The target was the UbiX family flavin prenyltransferase from Campylobacter. Its binding site combined a hydrophobic patch of phenylalanines, a helix rich in charged residues, and loops carrying several aspartates.

Target sequence: MKILLGISGSSNVNLGLKLLKHLEQESFKTFCILTKGAKLSFYSENCKDLELLCKEEFKKTFFFDDDDLSAAVSSGSFKIDKTIIAPCSISTLAKIHSGFADTLLTRACAVALKERKKLILAVREMPFSTLNLEHMAKLSSLGVIIAPPVYATYPKINALEDIDNFIIGKWLDLLDIEHNLYNRWEKLK

The starting design was a helical minibinder of 94 residues: SNKDEKKLFSNIEQKKGKEVKDAMMKIARKVSKKVGRDPELLEKLDVNYINDFVILGGKFANIKNLSEKEKKENLAKVEELLAIFKKEGVLDSN

Predicted complex (target, then binder):
Amino acid sequence: MKILLGISGSSNVNLGLKLLKHLEQESFKTFCILTKGAKLSFYSENCKDLELLCKEEFKKTFFFDDDDLSAAVSSGSFKIDKTIIAPCSISTLAKIHSGFADTLLTRACAVALKERKKLILAVREMPFSTLNLEHMAKLSSLGVIIAPPVYATYPKINALEDIDNFIIGKWLDLLDIEHNLYNRWEKLK
Amino acid sequence: SNKDEKKLFSNIEQKKGKEVKDAMMKIARKVSKKVGRDPELLEKLDVNYINDFVILGGKFANIKNLSEKEKKENLAKVEELLAIFKKEGVLDSN
Repeated sequence: MKILLGISGSSNVNLGLKLLKHLEQESFKTFCILTKGAKLSFYSENCKDLELLCKEEFKKTFFFDDDDLSAAVSSGSFKIDKTIIAPCSISTLAKIHSGFADTLLTRACAVALKERKKLILAVREMPFSTLNLEHMAKLSSLGVIIAPPVYATYPKINALEDIDNFIIGKWLDLLDIEHNLYNRWEKLK
Repeated sequence: SNKDEKKLFSNIEQKKGKEVKDAMMKIARKVSKKVGRDPELLEKLDVNYINDFVILGGKFANIKNLSEKEKKENLAKVEELLAIFKKEGVLDSN
């Protein structure tokens, strides 16, 4: 099984990196694309080079360059089974909706759509505009999973890490990956 | 060896840590691009080879803080990884 993680430009790129850490622990092959926006946002918030940090931290993940439209994930013949974009910027959402596949990540999403492969968009924005909602509604009607980084308090949140674990746990559920990151509602009785 | 490799080893000899890191990153990016365009290599090649090469570049950035034993061991690993990349056809062999 092959999983593609896109990390696009919005606040809290670290949540995408935490997801990547969990994906890399699995037996499947993990691929990642960092957008220019993700690199800029991460540097602005952390004063660190995202690309270098990722290659040092994630030894089992192959990183594609978002500018390389000749890469294997640009073709349906390189079978990516599941794609998740976390976080997903409003700009990336709009490009996927409109079929404006001008980067490797948006090209890989266009391939996932036409091949009817699982595509999960962790759209991060507050508030949503009418345009954002229309894009999400249309993509949802096409089978795309819209999974914004929203948390609940029923797992007994005591720290920021518990919030992150809940959100990442929900994304892992959507990817059909077993985990124990949060207490499920059924077990809280 | 190609021009990038000659520059890398020259920078190691001169203990130019930042320049060593930059030269290794340039090689890593070229290798990554060739691998990323080849579905067979993406299925078969151990991704650790590329990422370990990047990690070694990070260690050499502080070359003057490395012991002579550490420099020798890290250099041997760099040469081993370069040989693997040449064997796989993702770096020029001479």

All structures and binding outcomes below were predicted, not measured.

The first candidate put glutamate in place of the binder's Asn51, in helix 4, which hydrogen-bonded to the backbone of target Phe58. Given this mutation, the binder was predicted to bind far worse. No reliable complex emerged, perhaps because glutamate is longer, charged and unable to donate a hydrogen bond.

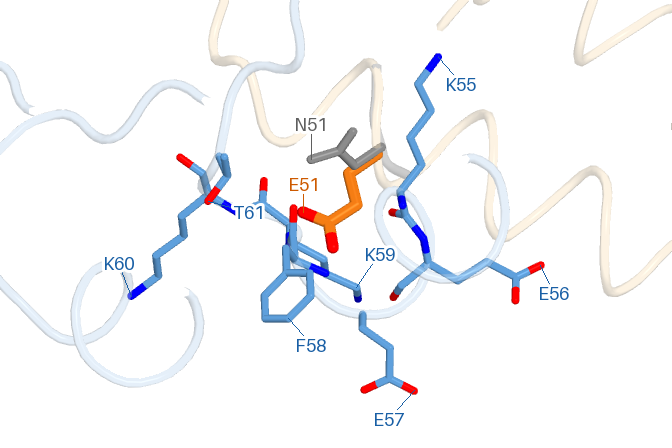
Glutamate in place of Asn51, overlaid on the earlier pose near target Lys55 to Thr61, with the old side chain gray, the new one orange and target residues blue. Each close-up shows one of several predicted models, with close polar atoms joined by dashes; only those that persist from model to model count as bonds in the text.

Next came tyrosine in place of Leu42, in binder helix 3, which nestled against target Phe62, Phe64 and Phe78. With tyrosine there, modelled binding was far poorer than for the start. The binder found no convincing placement, suggesting that the patch could not accommodate a larger ring with a polar tip.

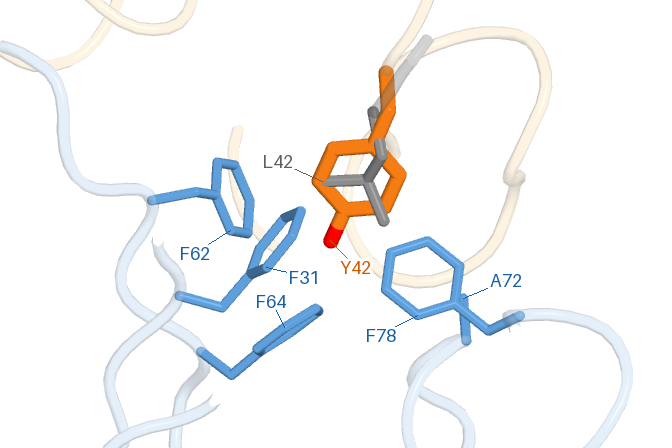
Tyrosine in place of Leu42, with target Phe62, Phe64 and Phe78.

Arginine in place of Lys33 altered a helix 2 residue that only grazed target Asp65 and Asp68. This binder was predicted to hold the target more tightly, and it became the best design so far. Arginine lay against both aspartates and formed salt bridges with target Asp65 and Asp67, while binder Asn48 gained a hydrogen bond to the backbone of target Lys59. The broad guanidinium group probably spanned this acidic loop better than lysine's single amine.

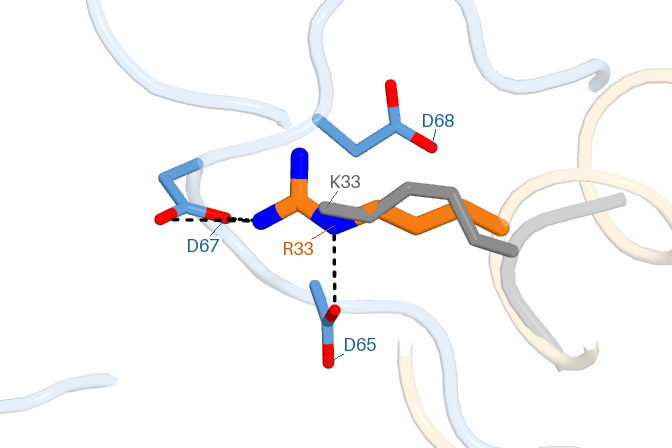
Arginine in place of Lys33, with target Asp65, Asp67 and Asp68.

With Arg33 retained, a candidate carried aspartate in place of Glu43, in helix 3, which formed a salt bridge with target Lys2. According to the model, recognition probably remained intact. The shorter residue traded that bridge for a backbone hydrogen bond to target Lys29, so the bridge seemed dispensable.

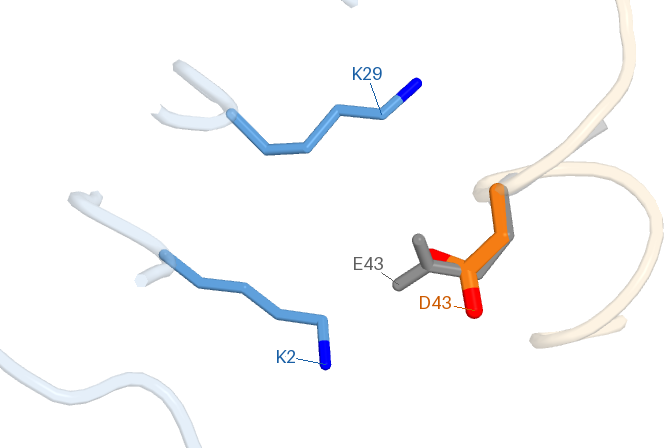
Aspartate in place of Glu43, with target Lys2 and Lys29.

Tyrosine in place of Arg37 changed a helix 2 residue that paired with target Asp68 and rested on target Ser70. The resulting binder was expected to bind far worse than the best design so far. No dependable complex was modelled, plausibly because a neutral ring could not replace the salt bridge.

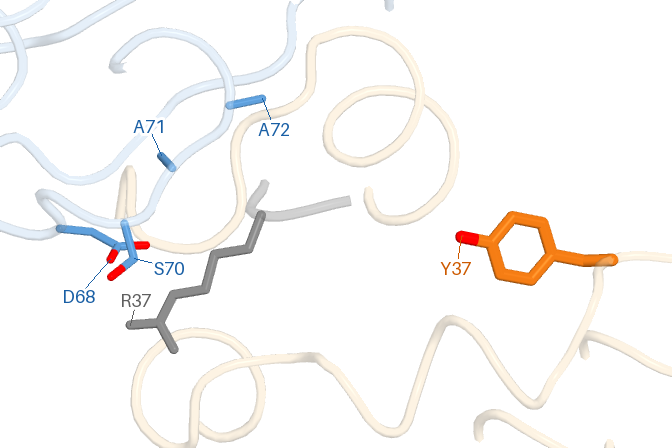
Tyrosine in place of Arg37, overlaid on the earlier pose near target Asp68 and Ser70.

Glutamate in place of Asp52 lengthened a helix 4 side chain that formed a salt bridge with target Lys59. In the prediction, the target was engaged about as well as before. Glutamate made no lasting contact, and binder Asn48 lost its bond to the same lysine, suggesting that neither interaction was essential.

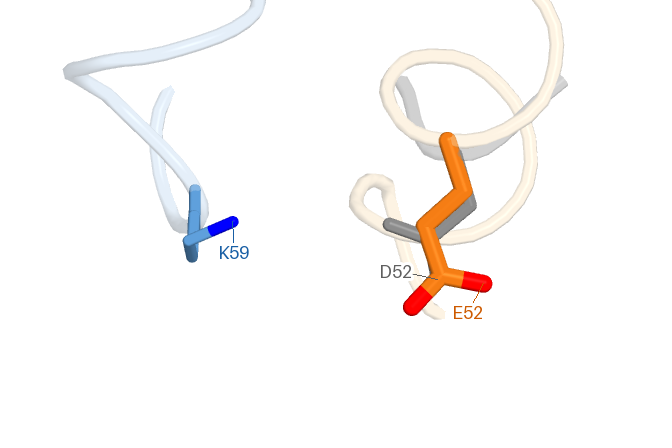
Glutamate in place of Asp52, with target Lys59.

Alanine in place of Ile55 trimmed a helix 4 residue that leaned on target Glu56. This binder engaged the target more tightly in the model, and the mutation was kept alongside Arg33. Alanine only brushed target Glu56 and Lys59, but binder Ile50 now met target Phe62, binder Glu43 paired with target Lys29, and binder Asn51 took over from Asn48 in bonding to the backbone of target Lys59. Removing hydrophobic bulk beside charged residues may have let the helix settle better.

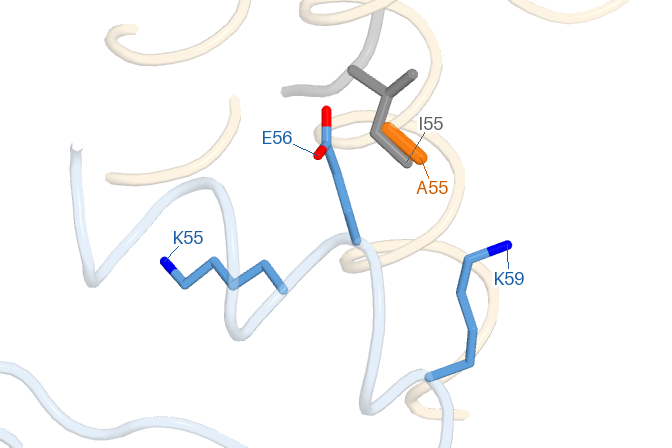
Alanine in place of Ile55, with target Lys55, Glu56 and Lys59.

Methionine in place of Gly36 added a side chain where the backbone of helix 2 hydrogen-bonded to that of target Ala72. The model indicated greatly impaired recognition relative to the best design so far. The bond survived and methionine reached target Phe62 and Phe64, but binder Val35 and Ile50 lost target Phe62, and binder Arg33 no longer lay against target Asp65. The added bulk probably displaced its neighbours.

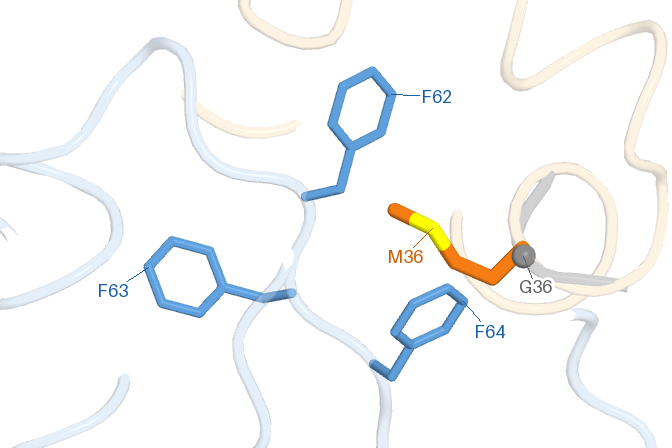
Methionine in place of Gly36, with target Phe62, Phe63 and Phe64.

Another candidate had threonine in place of Leu42, which contacted target Phe62, Phe64 and Phe78 and now made a backbone hydrogen bond to target Lys29. Given threonine, the binder was predicted to bind worse. The new residue touched target Phe31, Phe64 and Phe78, but both it and binder Ile50 lost target Phe62. Taken with the tyrosine result, this suggested a need for leucine's size and wholly nonpolar side chain.

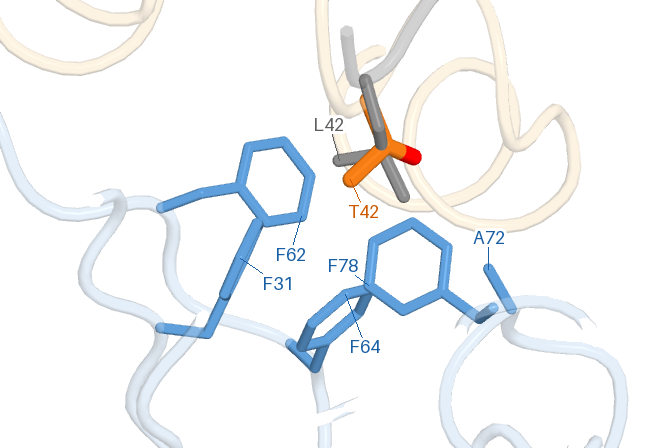
Threonine in place of Leu42, with target Phe31, Phe62, Phe64 and Phe78.

Glycine in place of Ala28 changed a helix 2 position with no persistent target contact. With glycine there, predicted engagement improved, making this the best design so far. Glycine made no steady contact either, but binder Ser32 gained a hydrogen bond to the backbone of target Phe63. At target Lys59, binder Asn48 gained a backbone bond and Asp52 gained packing, while Asn51 lost its bond. A small helix adjustment was possible, but the contacts offered no direct explanation.

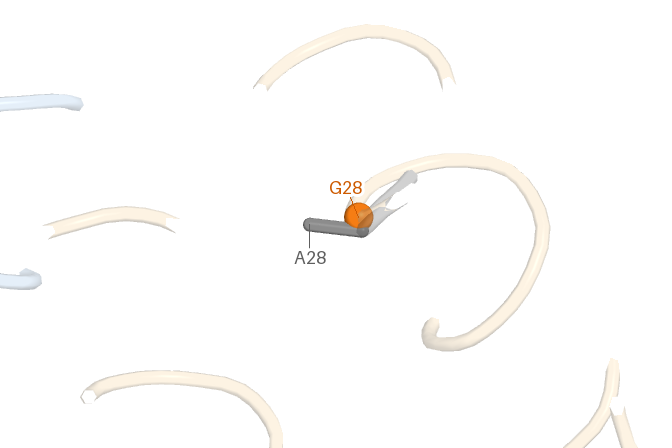
Glycine in place of Ala28, with no target residue near enough to draw.

On that background came phenylalanine in place of Leu45, a binder loop residue without stable target contacts. This binder was computed to engage about as tightly as the best design so far. The ring found no partner either, and the loss of the salt bridge between binder Arg29 and target Glu51 carried no evident cost.

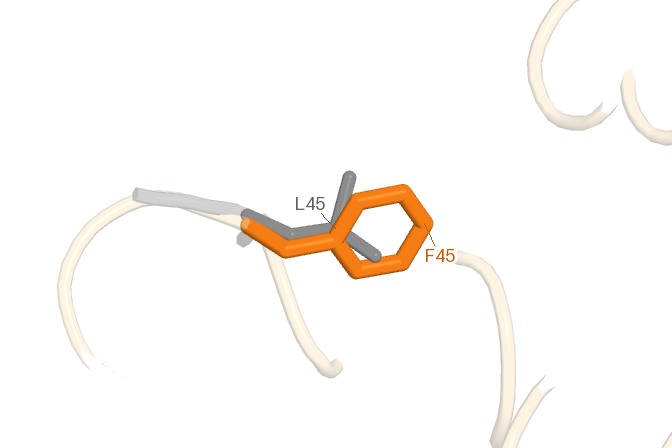
Phenylalanine in place of Leu45, with no target residue near enough to draw.

Aspartate in place of Asn51 changed a binder residue that by now rested on target Lys55 and bonded to the backbones of target Phe58 and Thr61. Per the model, recognition was severely impaired, and no credible complex formed. Aspartate matches asparagine in size, so both acidic replacements probably suffered from exchanging a hydrogen-bond donor for a negative charge.

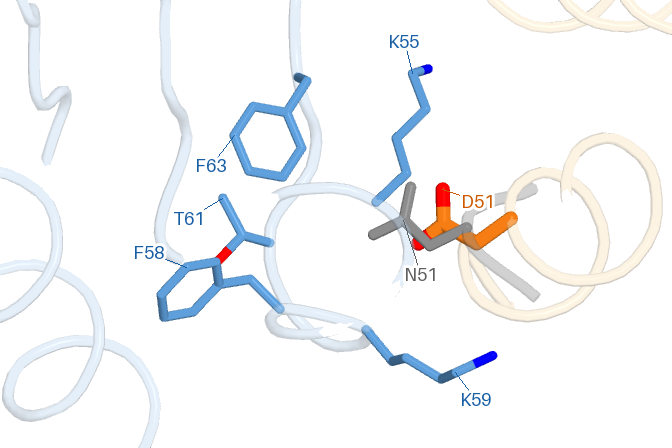
Aspartate in place of Asn51, with target Lys55, Phe58 and Thr61.

Glutamate in place of Ser32 altered the helix 2 residue bonded to the backbone of target Phe63. So mutated, the binder was expected to bind much as before. Glutamate formed a salt bridge with target Lys55 but sat near the like charge of target Glu51, and binder Arg33 lost its bridge to target Asp67. Gains and losses may have cancelled.

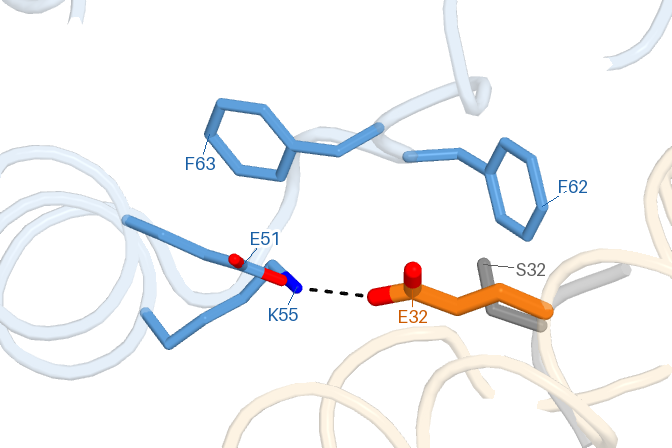
Glutamate in place of Ser32, with target Glu51, Lys55 and Phe63.

Valine in place of Met25 shortened a helix 2 side chain lying against target Glu51. With valine there, modelled engagement roughly matched the best design so far. Valine only skimmed target Glu51 and Leu52, while binder Lys21 gained contact with that leucine, perhaps compensating.

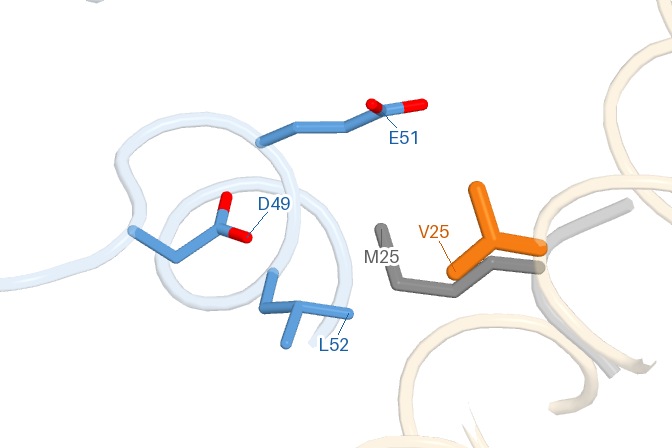
Valine in place of Met25, with target Asp49, Glu51 and Leu52.

Tryptophan in place of Gly36 revisited the binder's backbone link to target Ala72. This binder was predicted to hold the target far less tightly. The link persisted and the ring met target Phe63 and Phe64, but binder Arg33, Val35 and Leu42 lost their packing against target Asp65, Phe62 and Phe64, respectively. As with methionine, bulk seemed to disrupt a close fit.

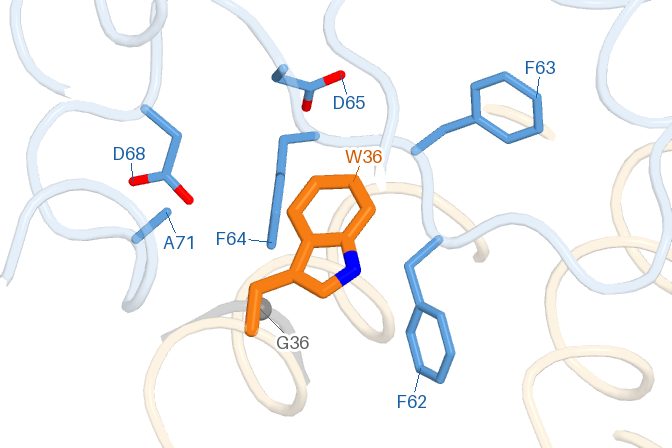
Tryptophan in place of Gly36, with target Phe62, Phe63, Phe64 and Asp65.

Glycine in place of Ala55 removed the side chain of a binder residue touching target Glu56. The model suggested essentially unchanged recognition. Glycine lightly contacted target Leu52 and Glu56, and binder Met25 gained packing while binder Ser32 and Asn48 lost hydrogen bonds. Avoiding isoleucine's bulk apparently mattered more than which small residue sat here.

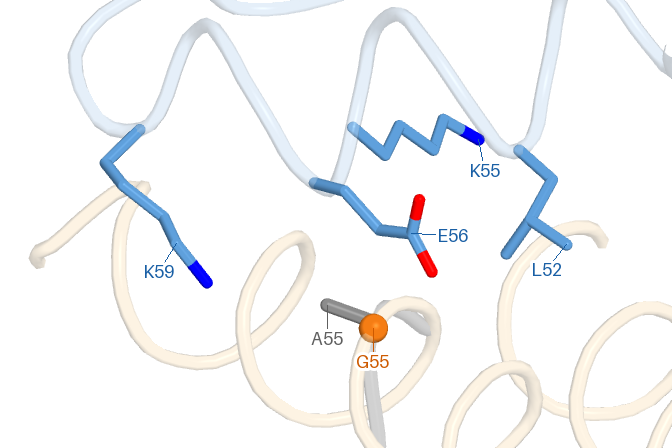
Glycine in place of Ala55, with target Leu52 and Glu56.

The best design overall carried glycine in place of Ala28, arginine in place of Lys33 and alanine in place of Ile55, and was predicted to bind far better than the start.

Its sequence was: SNKDEKKLFSNIEQKKGKEVKDAMMKIGRKVSRKVGRDPELLEKLDVNYINDFVALGGKFANIKNLSEKEKKENLAKVEELLAIFKKEGVLDSN

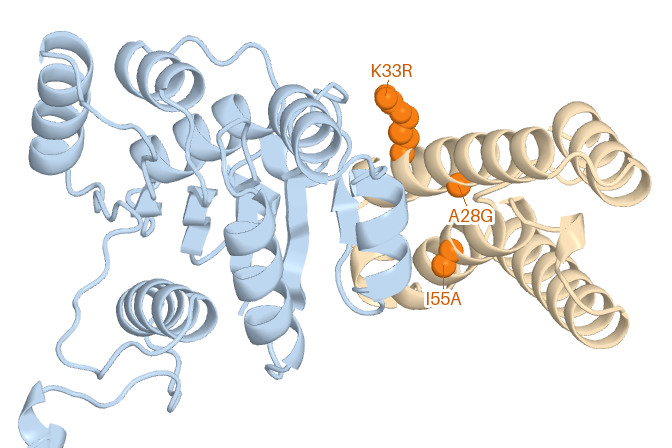
The final complex, with the target pale blue, the binder pale orange and side chains that differ from the start as orange spheres.

For this target, the predictions favored a binder that covered the phenylalanine patch with leucine at position 42, supported by nonpolar Val35, Pro39, Val47 and Ile50. They favored arginines at binder positions 33 and 37 facing the acidic loop, and a neutral asparagine at 51 bonding to the target's backbone. Small residues were preferred at three other binder positions: glycine at 36, alanine or glycine at 55 and, for less clear reasons, glycine at 28. Positions 25, 32, 43, 45 and 52 each tolerated the one alternative tried. The changes to avoid, as modelled, were an acid at 51, a bulky side chain at 36, tyrosine at 37, and tyrosine or threonine at 42.